An antibody Fv against a Pseudoclavibacter acyl carrier protein

The target is an acyl carrier protein from an unclassified Pseudoclavibacter, or possibly one domain of it: MTQATRSAIQASLIELVQDEFLDGDEELTHETPLLEWGVLKSIELTRLVNFIETEYRVRVPAEAVIAENMRDINAISSLVENLLAVPASK

The starting Fv, numbered sequentially along each chain, is: VH: QVQLQQWGAGLLKPSETLSLTCAVYGGSIKHVNSSWIRQPPGKGLEWIGEIEDTGITSYNPSLKSRVTISVDTSKNQFSLKLSSVTAADTAVYYCARVPKLGTVPLITNWGQGTLVTVSS VL: DVVMTQSPLSLPVTPGEPASISCRSSQSLVAYRGKQYLDWYLQKPGQSPQLLIYLASNRFSGVPDRFSGSGSGTDFTLKISRVEAEDVGVYYCMQHLYIPYTFGQGTKVEIK

Here is the predicted structure of the unmutated complex.
């Protein structure tokens, strides 16, 4: 029932990527091309998925870990919103 | 000195569509969110929804079936449409600008408010 | 919806005296890195709301230092150390961690 706002999801994801993956060296926007820049490699994607599952109490299916969903903060935020909107049967 | 100016029809009949526009002066709507909030006379505030400059929207679930928020970056404007209005939609409607301070969005600027009255 | 409950709903004050407004949320507003998604607004008579405090305790630019905020996940307080005549109006807390954004009922501060 209680779904995080898109803005709060974006804020937390930007902070994770900036502070944990980039060591605070780069300011990001929701459109920064994370995959194109090589920010999200294998280990970062694993940490990202773990963060999403822990923070938002959702399950990220392996088939959801694709370029379309991981391209930038916008795409990742949309994935999280979609996972949060799914009824309990998923 | 960012300022928001809003306009639109203030008197509607039931079943009509509420339509309001907000223009931003002294600042850009790019890279910030644009929001609508309403306040029934003598009552508290209710968030309607927001739109990113990219067009992605988030709506209050209680209004989602009737609400459309749009952005026009070339005019530095955004708009609200609320369909099938009833007397319960009578309120002062505010547009708002939601930049980020660091990563966190904050409502920093509000329009002057537009009273929309839906007749019985 | 996250319910935001303010108290008191009406707060008559004498200028120069302190004032305190409580806001309680039905869920924790703590997110990643301990951020507390609770903001305070003042709506002066005949005006639009204006931001006072963001993320529970940070004063927005231009807000006098007599205003302060604190919070502990679900319980938040706005304090005015010394009320002035221009501080009258309705104070709202708002949470923006969960959809929809929700406001408290408002606290009307007025000069006794």
């Amino acid at each position: 029932m209680t779904q995080a706002t898109r803005s709060a999801i974006q804020a937390s994801l930007i902070e994770l990527v900036q502070d944990e993956f980039l060591d605070g060296d780069e300011e990001l926007t929701h459109e920064t091309p994370l995959l194109e820049w090589g920010v999200l490699k294998s280990i970062e994607l694993t940490r990202l998925v773990n963060f999403i599952e822990t923070e938002y109490r959702v399950r990220v299916p392996a088939e959801a870990v694709i370029a379309e969903n991981m391209r930038d903060i916008n795409a990742i935020s949309s994935l999280v919103e979609n996972l949060l909107a799914v009824p309990a049967s998923k | 000195q960012v300022q928001l100016q809003q306009w639109g029809a203030g008197l509607l009949k039931p079943s009509e569509t509420l339509s309001l526009t907000c223009a931003v002066y002294g600042g850009s709507i790019k890279h910030v969110n644009s929001s609508w909030i309403r306040q029934p006379p003598g009552k508290g505030l209710e968030w309607i929804g927001e739109i990113e400059d990219t067009g992605i929207t988030s709506y209050n679930p209680s209004l989602k079936s009737r609400v459309t928020i749009s952005v026009d970056t070339s005019k530095n404007q955004f708009s609200l449409k609320l369909s099938s209005v009833t007397a319960a939609d009578t309120a002062v409607y505010y547009c708002a600008r939601v930049p980020k301070l660091g990563t966190v969005p904050l409502i920093t600027n509000w329009g002057q408010g537009t009273l929309v009255t839906v007749s019985s | 919806d996250v319910v935001m409950t303010q108290s008191p709903l009406s707060l008559p004050v004498t200028p120069g005296e302190p004032a305190s407004i409580s806001c309680r949320s039905s869920q924790s507003l703590v997110a990643y890195r301990g951020k507390q998604y609770l903001d305070w607004y003042l709506q002066k008579p005949g005006q639009s709301p204006q931001l006072l405090i963001y993320l529970a305790s940070n004063r927005f630019s231009g807000v006098p230092d007599r205003f302060s905020g604190s919070g502990s996940g679900t319980d938040f307080t706005l304090k005015i150390s010394r009320v002035e005549a221009e501080d009258v109006g309705v104070y709202y807390c708002m949470q923006h961690l969960y959809i929809p954004y929700t406001f408290g009922q408002g606290t009307k501060v007025e000069i006794k």

Every structure and binding outcome described here is a computational prediction rather than a measurement.

As a result of heavy T103D, predicted affinity decreases. In the starting design, which is the first reference, this CDR-H3 threonine lies against helical target residues A11, I14 and E15 and forms a hydrogen bond with E15. Aspartate still touches A11 and I14, but gives up the bond and sets its negative charge beside that of E15. Repulsion probably outweighs a new hydrogen bond from heavy K100 to target Q10.

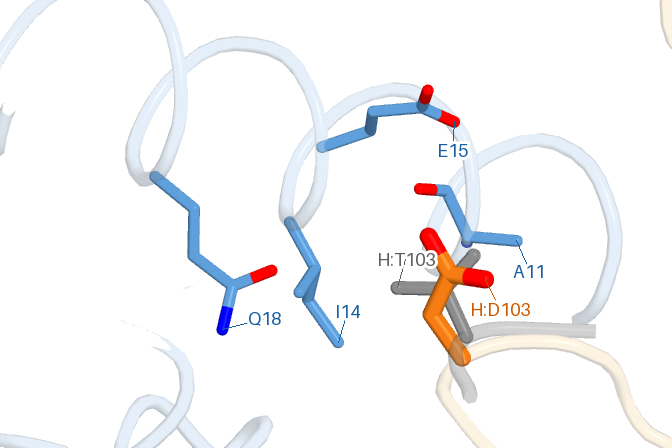
Heavy T103D near target A11, I14 and E15, with the old side chain gray, the new one orange and target residues blue. Here and below, any dashes link polar atoms that lie close in one sampled model; the text counts only contacts that most of the models share.

Carrying light L97F, the binder is predicted to bind far worse than the reference. The CDR-L3 leucine holds target T5 through a hydrogen bond between the two backbones. With phenylalanine, no reliable bound arrangement emerges, so there are no new contacts to compare. A rigid ring may be too bulky where the chains approach so closely.

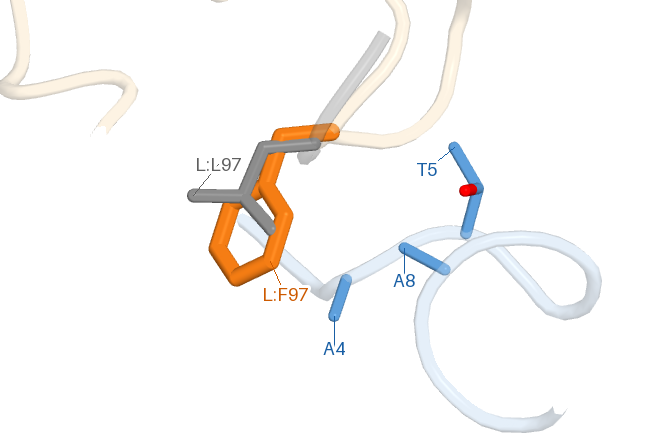
Light L97F with target A4, T5 and A8.

The binder bearing heavy I56T is expected to engage the target less tightly than the reference does. Isoleucine and threonine both rest against target R6 from this CDR-H2 position, so the contacts alone do not explain the loss. Much of an arginine side chain is hydrocarbon, however, and a partly polar threonine may cover it less well.

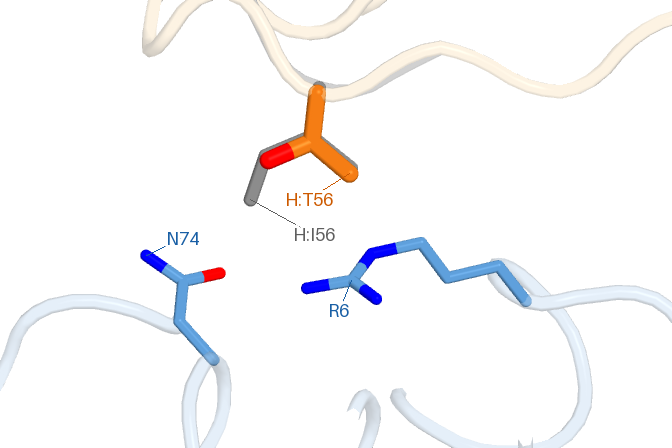
Heavy I56T with target R6 and N74.

Built from the reference, the light Y37F design is the weaker binder in the prediction. Either ring at this CDR-L1 position meets target A8. Farther away, heavy H31 gains a hydrogen bond to target E31, while heavy D53 comes near the same acid, like charge to like. The tyrosine hydroxyl appears to matter, although no direct bond to the target shows why.

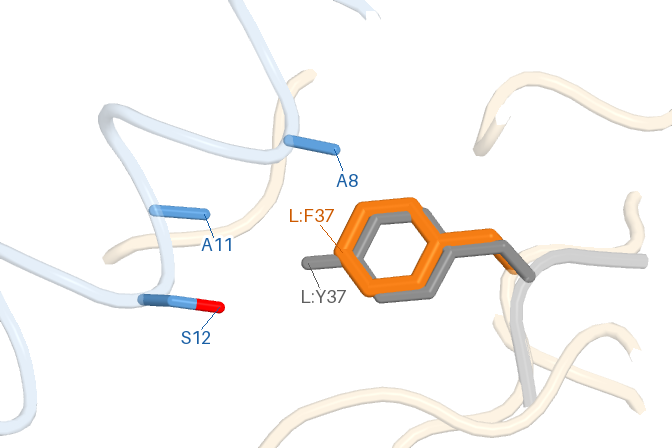
Light Y37F with target A8, A11 and S12.

At first look, heavy P105S + light L97G seems neutral for predicted binding, and the reference stays. The CDR-H3 proline sits against target S7, which serine only grazes. Glycine at light 97 preserves the backbone hydrogen bond to target T5. The two edits could offset each other, but that bond evidently needs no leucine side chain, which fits the idea that phenylalanine suffers from its bulk.

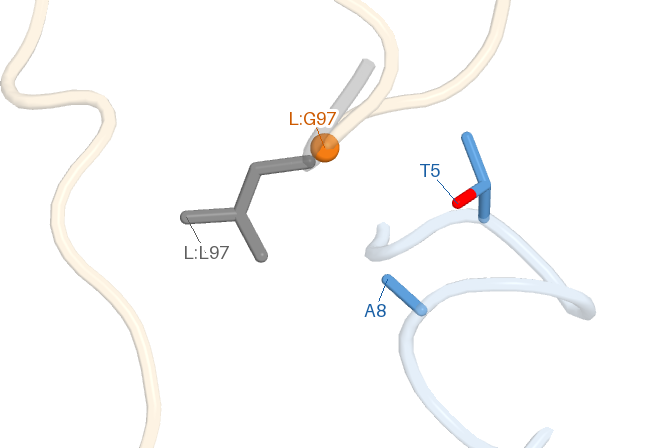
Light L97G with target T5 and A8.

With light Y98W + light I99V, computed affinity increases, and this design becomes the reference. Both CDR-L3 residues face the loop at the target's N-terminus. Tyrosine covers target T2 and A4, and the broader tryptophan reaches Q3 as well. Valine keeps isoleucine's backbone hydrogen bond to target Q3 while shifting its packing from Q3 to T5. The pair plausibly fits the loop more fully, though neither edit can be credited alone. The gain comes despite heavy D53 approaching target E31.

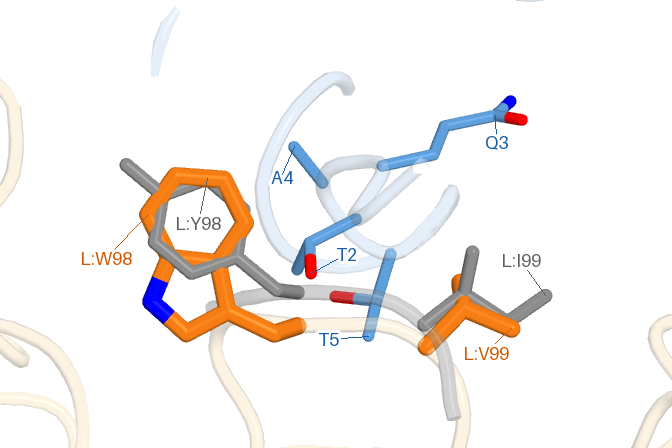
Light Y98W + light I99V with target T2, Q3, A4 and T5.

Carrying light Y32M, the binder is modelled as binding far worse than the reference. This CDR-L1 tyrosine spans target S12, E15, L16 and F51, all in helices, whereas methionine reaches only F51. The neighbors shift too: light R33 gains a salt bridge to target E15 but loses its packing with D19, and light K35 no longer lies against E15. A slim, flexible chain apparently cannot fill the surface that a flat ring covers.

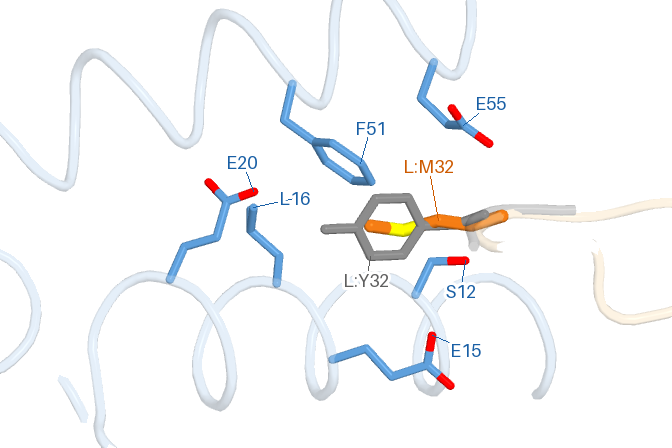
Light Y32M with target S12, E15, L16 and F51.

The binder bearing heavy E52H is predicted to hold the target less tightly than the reference does. The CDR-H2 glutamate forms a salt bridge with target R6 and a hydrogen bond with Q10. Histidine touches R6 and S7 but makes neither bond, and heavy E50 loses its hydrogen bond to target S7. Shorter and mostly uncharged, histidine is probably a poor substitute for an acid facing arginine.

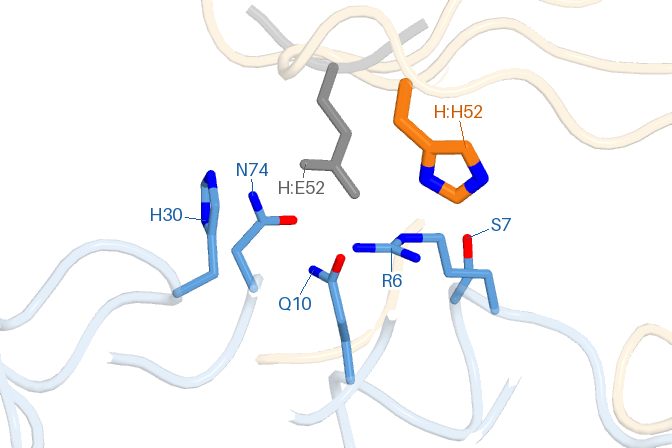
Heavy E52H with target R6, S7 and Q10.

Made from the reference, the heavy P105H design is the stronger predicted binder and takes its place. Proline merely lies against target S7. Histidine forms hydrogen bonds to both the side chain and the backbone of S7, and extends along the helix to Q10 and A11. Heavy N33 and heavy E50 give up their own bonds to S7, while heavy K100 comes to rest on target H30. The advantage likely comes from a ring that both fills space and bonds, a combination that neither proline nor serine offers.

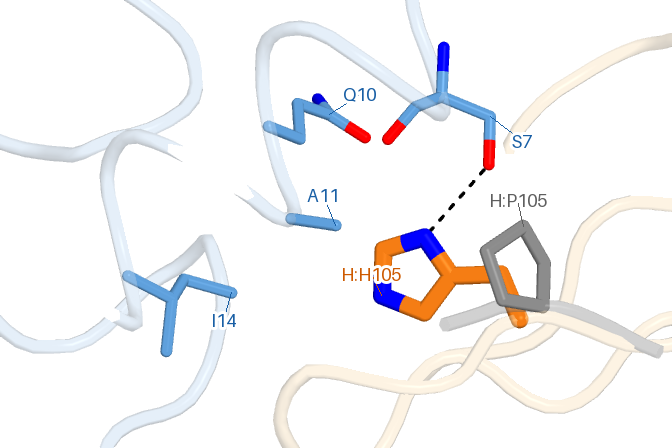
Heavy P105H with target S7, Q10, A11 and I14.

On a quick assessment, light Y32F seems to leave predicted binding unchanged, and it is not carried forward. Phenylalanine retains the contacts with target S12, E15, L16 and F51 and the backbone hydrogen bond to E55. It loses only the hydrogen bond that tyrosine makes to target E20 in the current reference. Set beside the methionine result, this suggests that the ring does the work and the hydroxyl is dispensable.

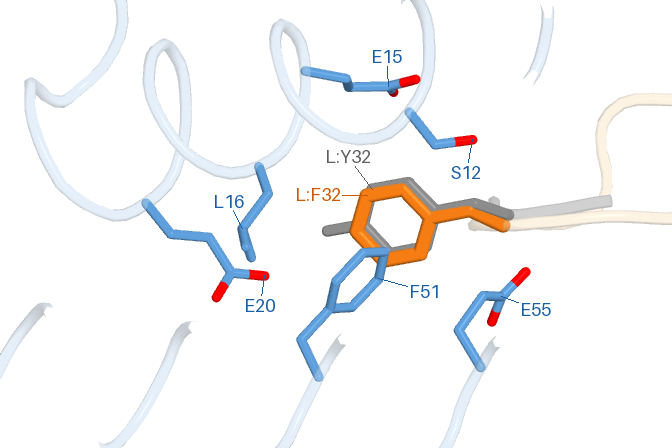
Light Y32F with target S12, E15, L16, E20, F51 and E55.

As a result of heavy E52Q + heavy D53Y, modelled affinity falls steeply. Glutamine keeps the hydrogen bond to target Q10 but loses both the salt bridge and the packing with R6. Tyrosine replaces an unfavorable charge pairing at target E31 with a hydrogen bond and close contact. Heavy H105 also loses both bonds to target S7, which returns to heavy N33 and heavy E50. The edits cannot be separated, but the missing salt bridge is a likely contributor, since heavy E52H also removes it and is also predicted to bind worse.

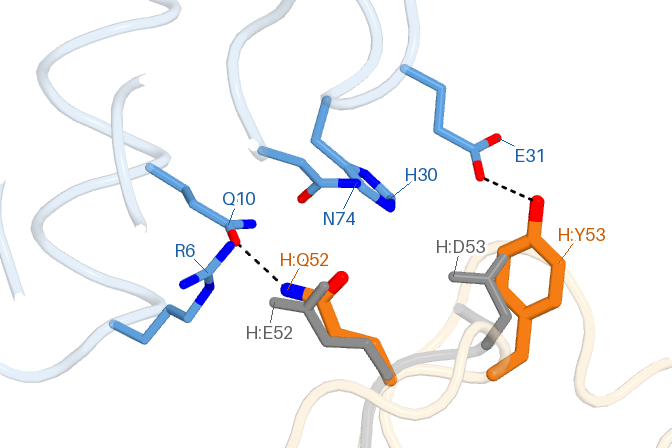
Heavy E52Q + heavy D53Y with target R6, Q10, H30 and E31.

Carrying heavy K100H + light Y101F, the binder is expected to bind worse than the reference. The CDR-H3 lysine leans on target H30, in a loop, while histidine finds no lasting partner. In CDR-L3, phenylalanine meets target T5 as tyrosine does. Heavy H105 still touches target S7 but loses its hydrogen bonds there and its contact with A11. That disturbance may explain the decline, and either edit could cause it.

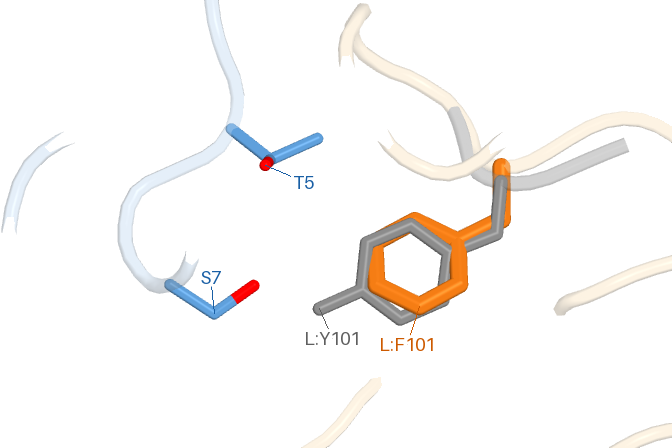
Light Y101F with target T5 and S7.

The binder bearing heavy H31G is predicted to engage the target about as tightly as the reference, which is retained. The CDR-H1 histidine only brushes target T29 and E31, and glycine makes no persistent contact. Small changes elsewhere may balance: heavy T103 regains its hydrogen bond to target E15, for example, while heavy K100 leaves target H30. This peripheral side chain seems to contribute little.

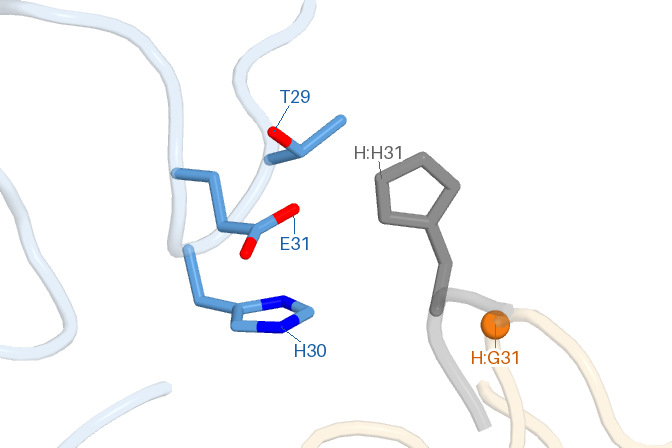
Heavy H31G with target T29, H30 and E31.

Derived from the reference, the heavy I56V + heavy K100L design is neither clearly stronger nor weaker in predicted binding, and is set aside. Valine keeps the contact with target R6. Leucine trades the lysine's contact with target H30 for glancing ones with I14, L28 and T29. In this pairing, at least, heavy 100 does not appear to need a positive charge.

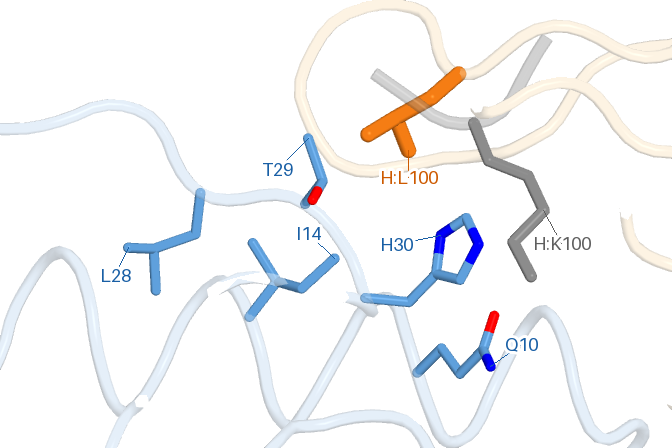
Heavy K100L with target I14, L28, T29 and H30.

On first inspection, light Y37H seems to hurt predicted binding. Histidine still meets target A8, but heavy H105 loses a hydrogen bond to target S7 and its contact with A11. Since phenylalanine also falls short here, touching A8 with a ring is apparently not enough. The full tyrosine may help to position its surroundings, though the contacts do not establish this.

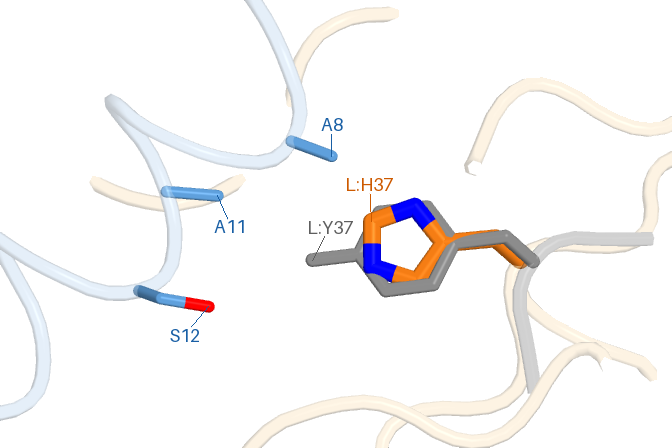
Light Y37H with target A8, A11 and S12.

With heavy I56V alone, computed affinity holds, and the reference is unchanged. Valine lies against target R6 just as isoleucine does. Valine and threonine are nearly the same shape, so the earlier loss with threonine more likely reflects its polarity than its size, although the two were tested on different references.

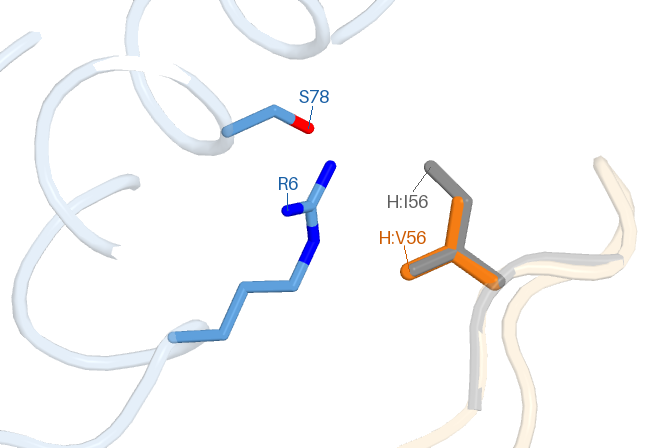
Heavy I56V with target R6 and S78.

The best design overall carries light Y98W + light I99V + heavy P105H. It has a confidently modelled interface and is predicted to bind far better than the starting Fv. Its sequence is: VH: QVQLQQWGAGLLKPSETLSLTCAVYGGSIKHVNSSWIRQPPGKGLEWIGEIEDTGITSYNPSLKSRVTISVDTSKNQFSLKLSSVTAADTAVYYCARVPKLGTVHLITNWGQGTLVTVSS VL: DVVMTQSPLSLPVTPGEPASISCRSSQSLVAYRGKQYLDWYLQKPGQSPQLLIYLASNRFSGVPDRFSGSGSGTDFTLKISRVEAEDVGVYYCMQHLWVPYTFGQGTKVEIK

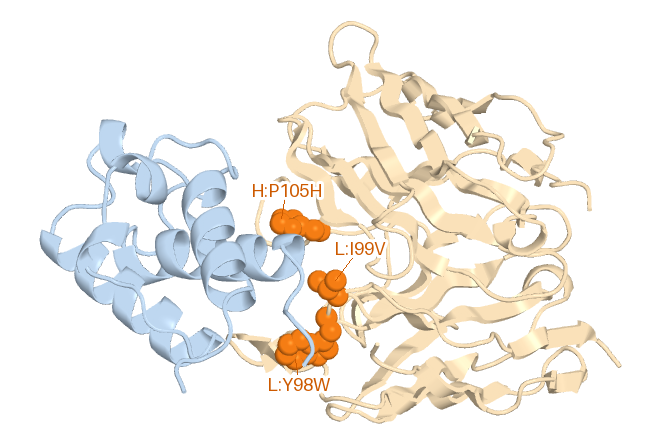
The final complex, with the target pale blue, the binder pale orange and the side chains that differ from the start shown as orange spheres.

Along the target's first helix, the predictions favor an acid at heavy 52 to pair with R6, a nonpolar isoleucine or valine at heavy 56 beside the same arginine, and histidine at heavy 105 to bond with S7 and cover Q10 and A11. They favor tyrosine at light 37 over target A8, and tyrosine or phenylalanine at light 32 across target S12, E15, L16 and F51. At the target's N-terminal loop, they favor backbone hydrogen bonds from CDR-L3 to Q3 and T5, with tryptophan and valine together at light 98 and 99. Light R33 and light K35 complement target E15, D19 and E20 in the final model, though neither is tested by an edit.

The predictions disfavor an acid at heavy 103 next to target E15, a bulky ring at light 97, methionine at light 32, a polar threonine at heavy 56, phenylalanine or histidine at light 37, and loss of the charge at heavy 52. Heavy 31, at the edge of the interface, appears able to do without its side chain.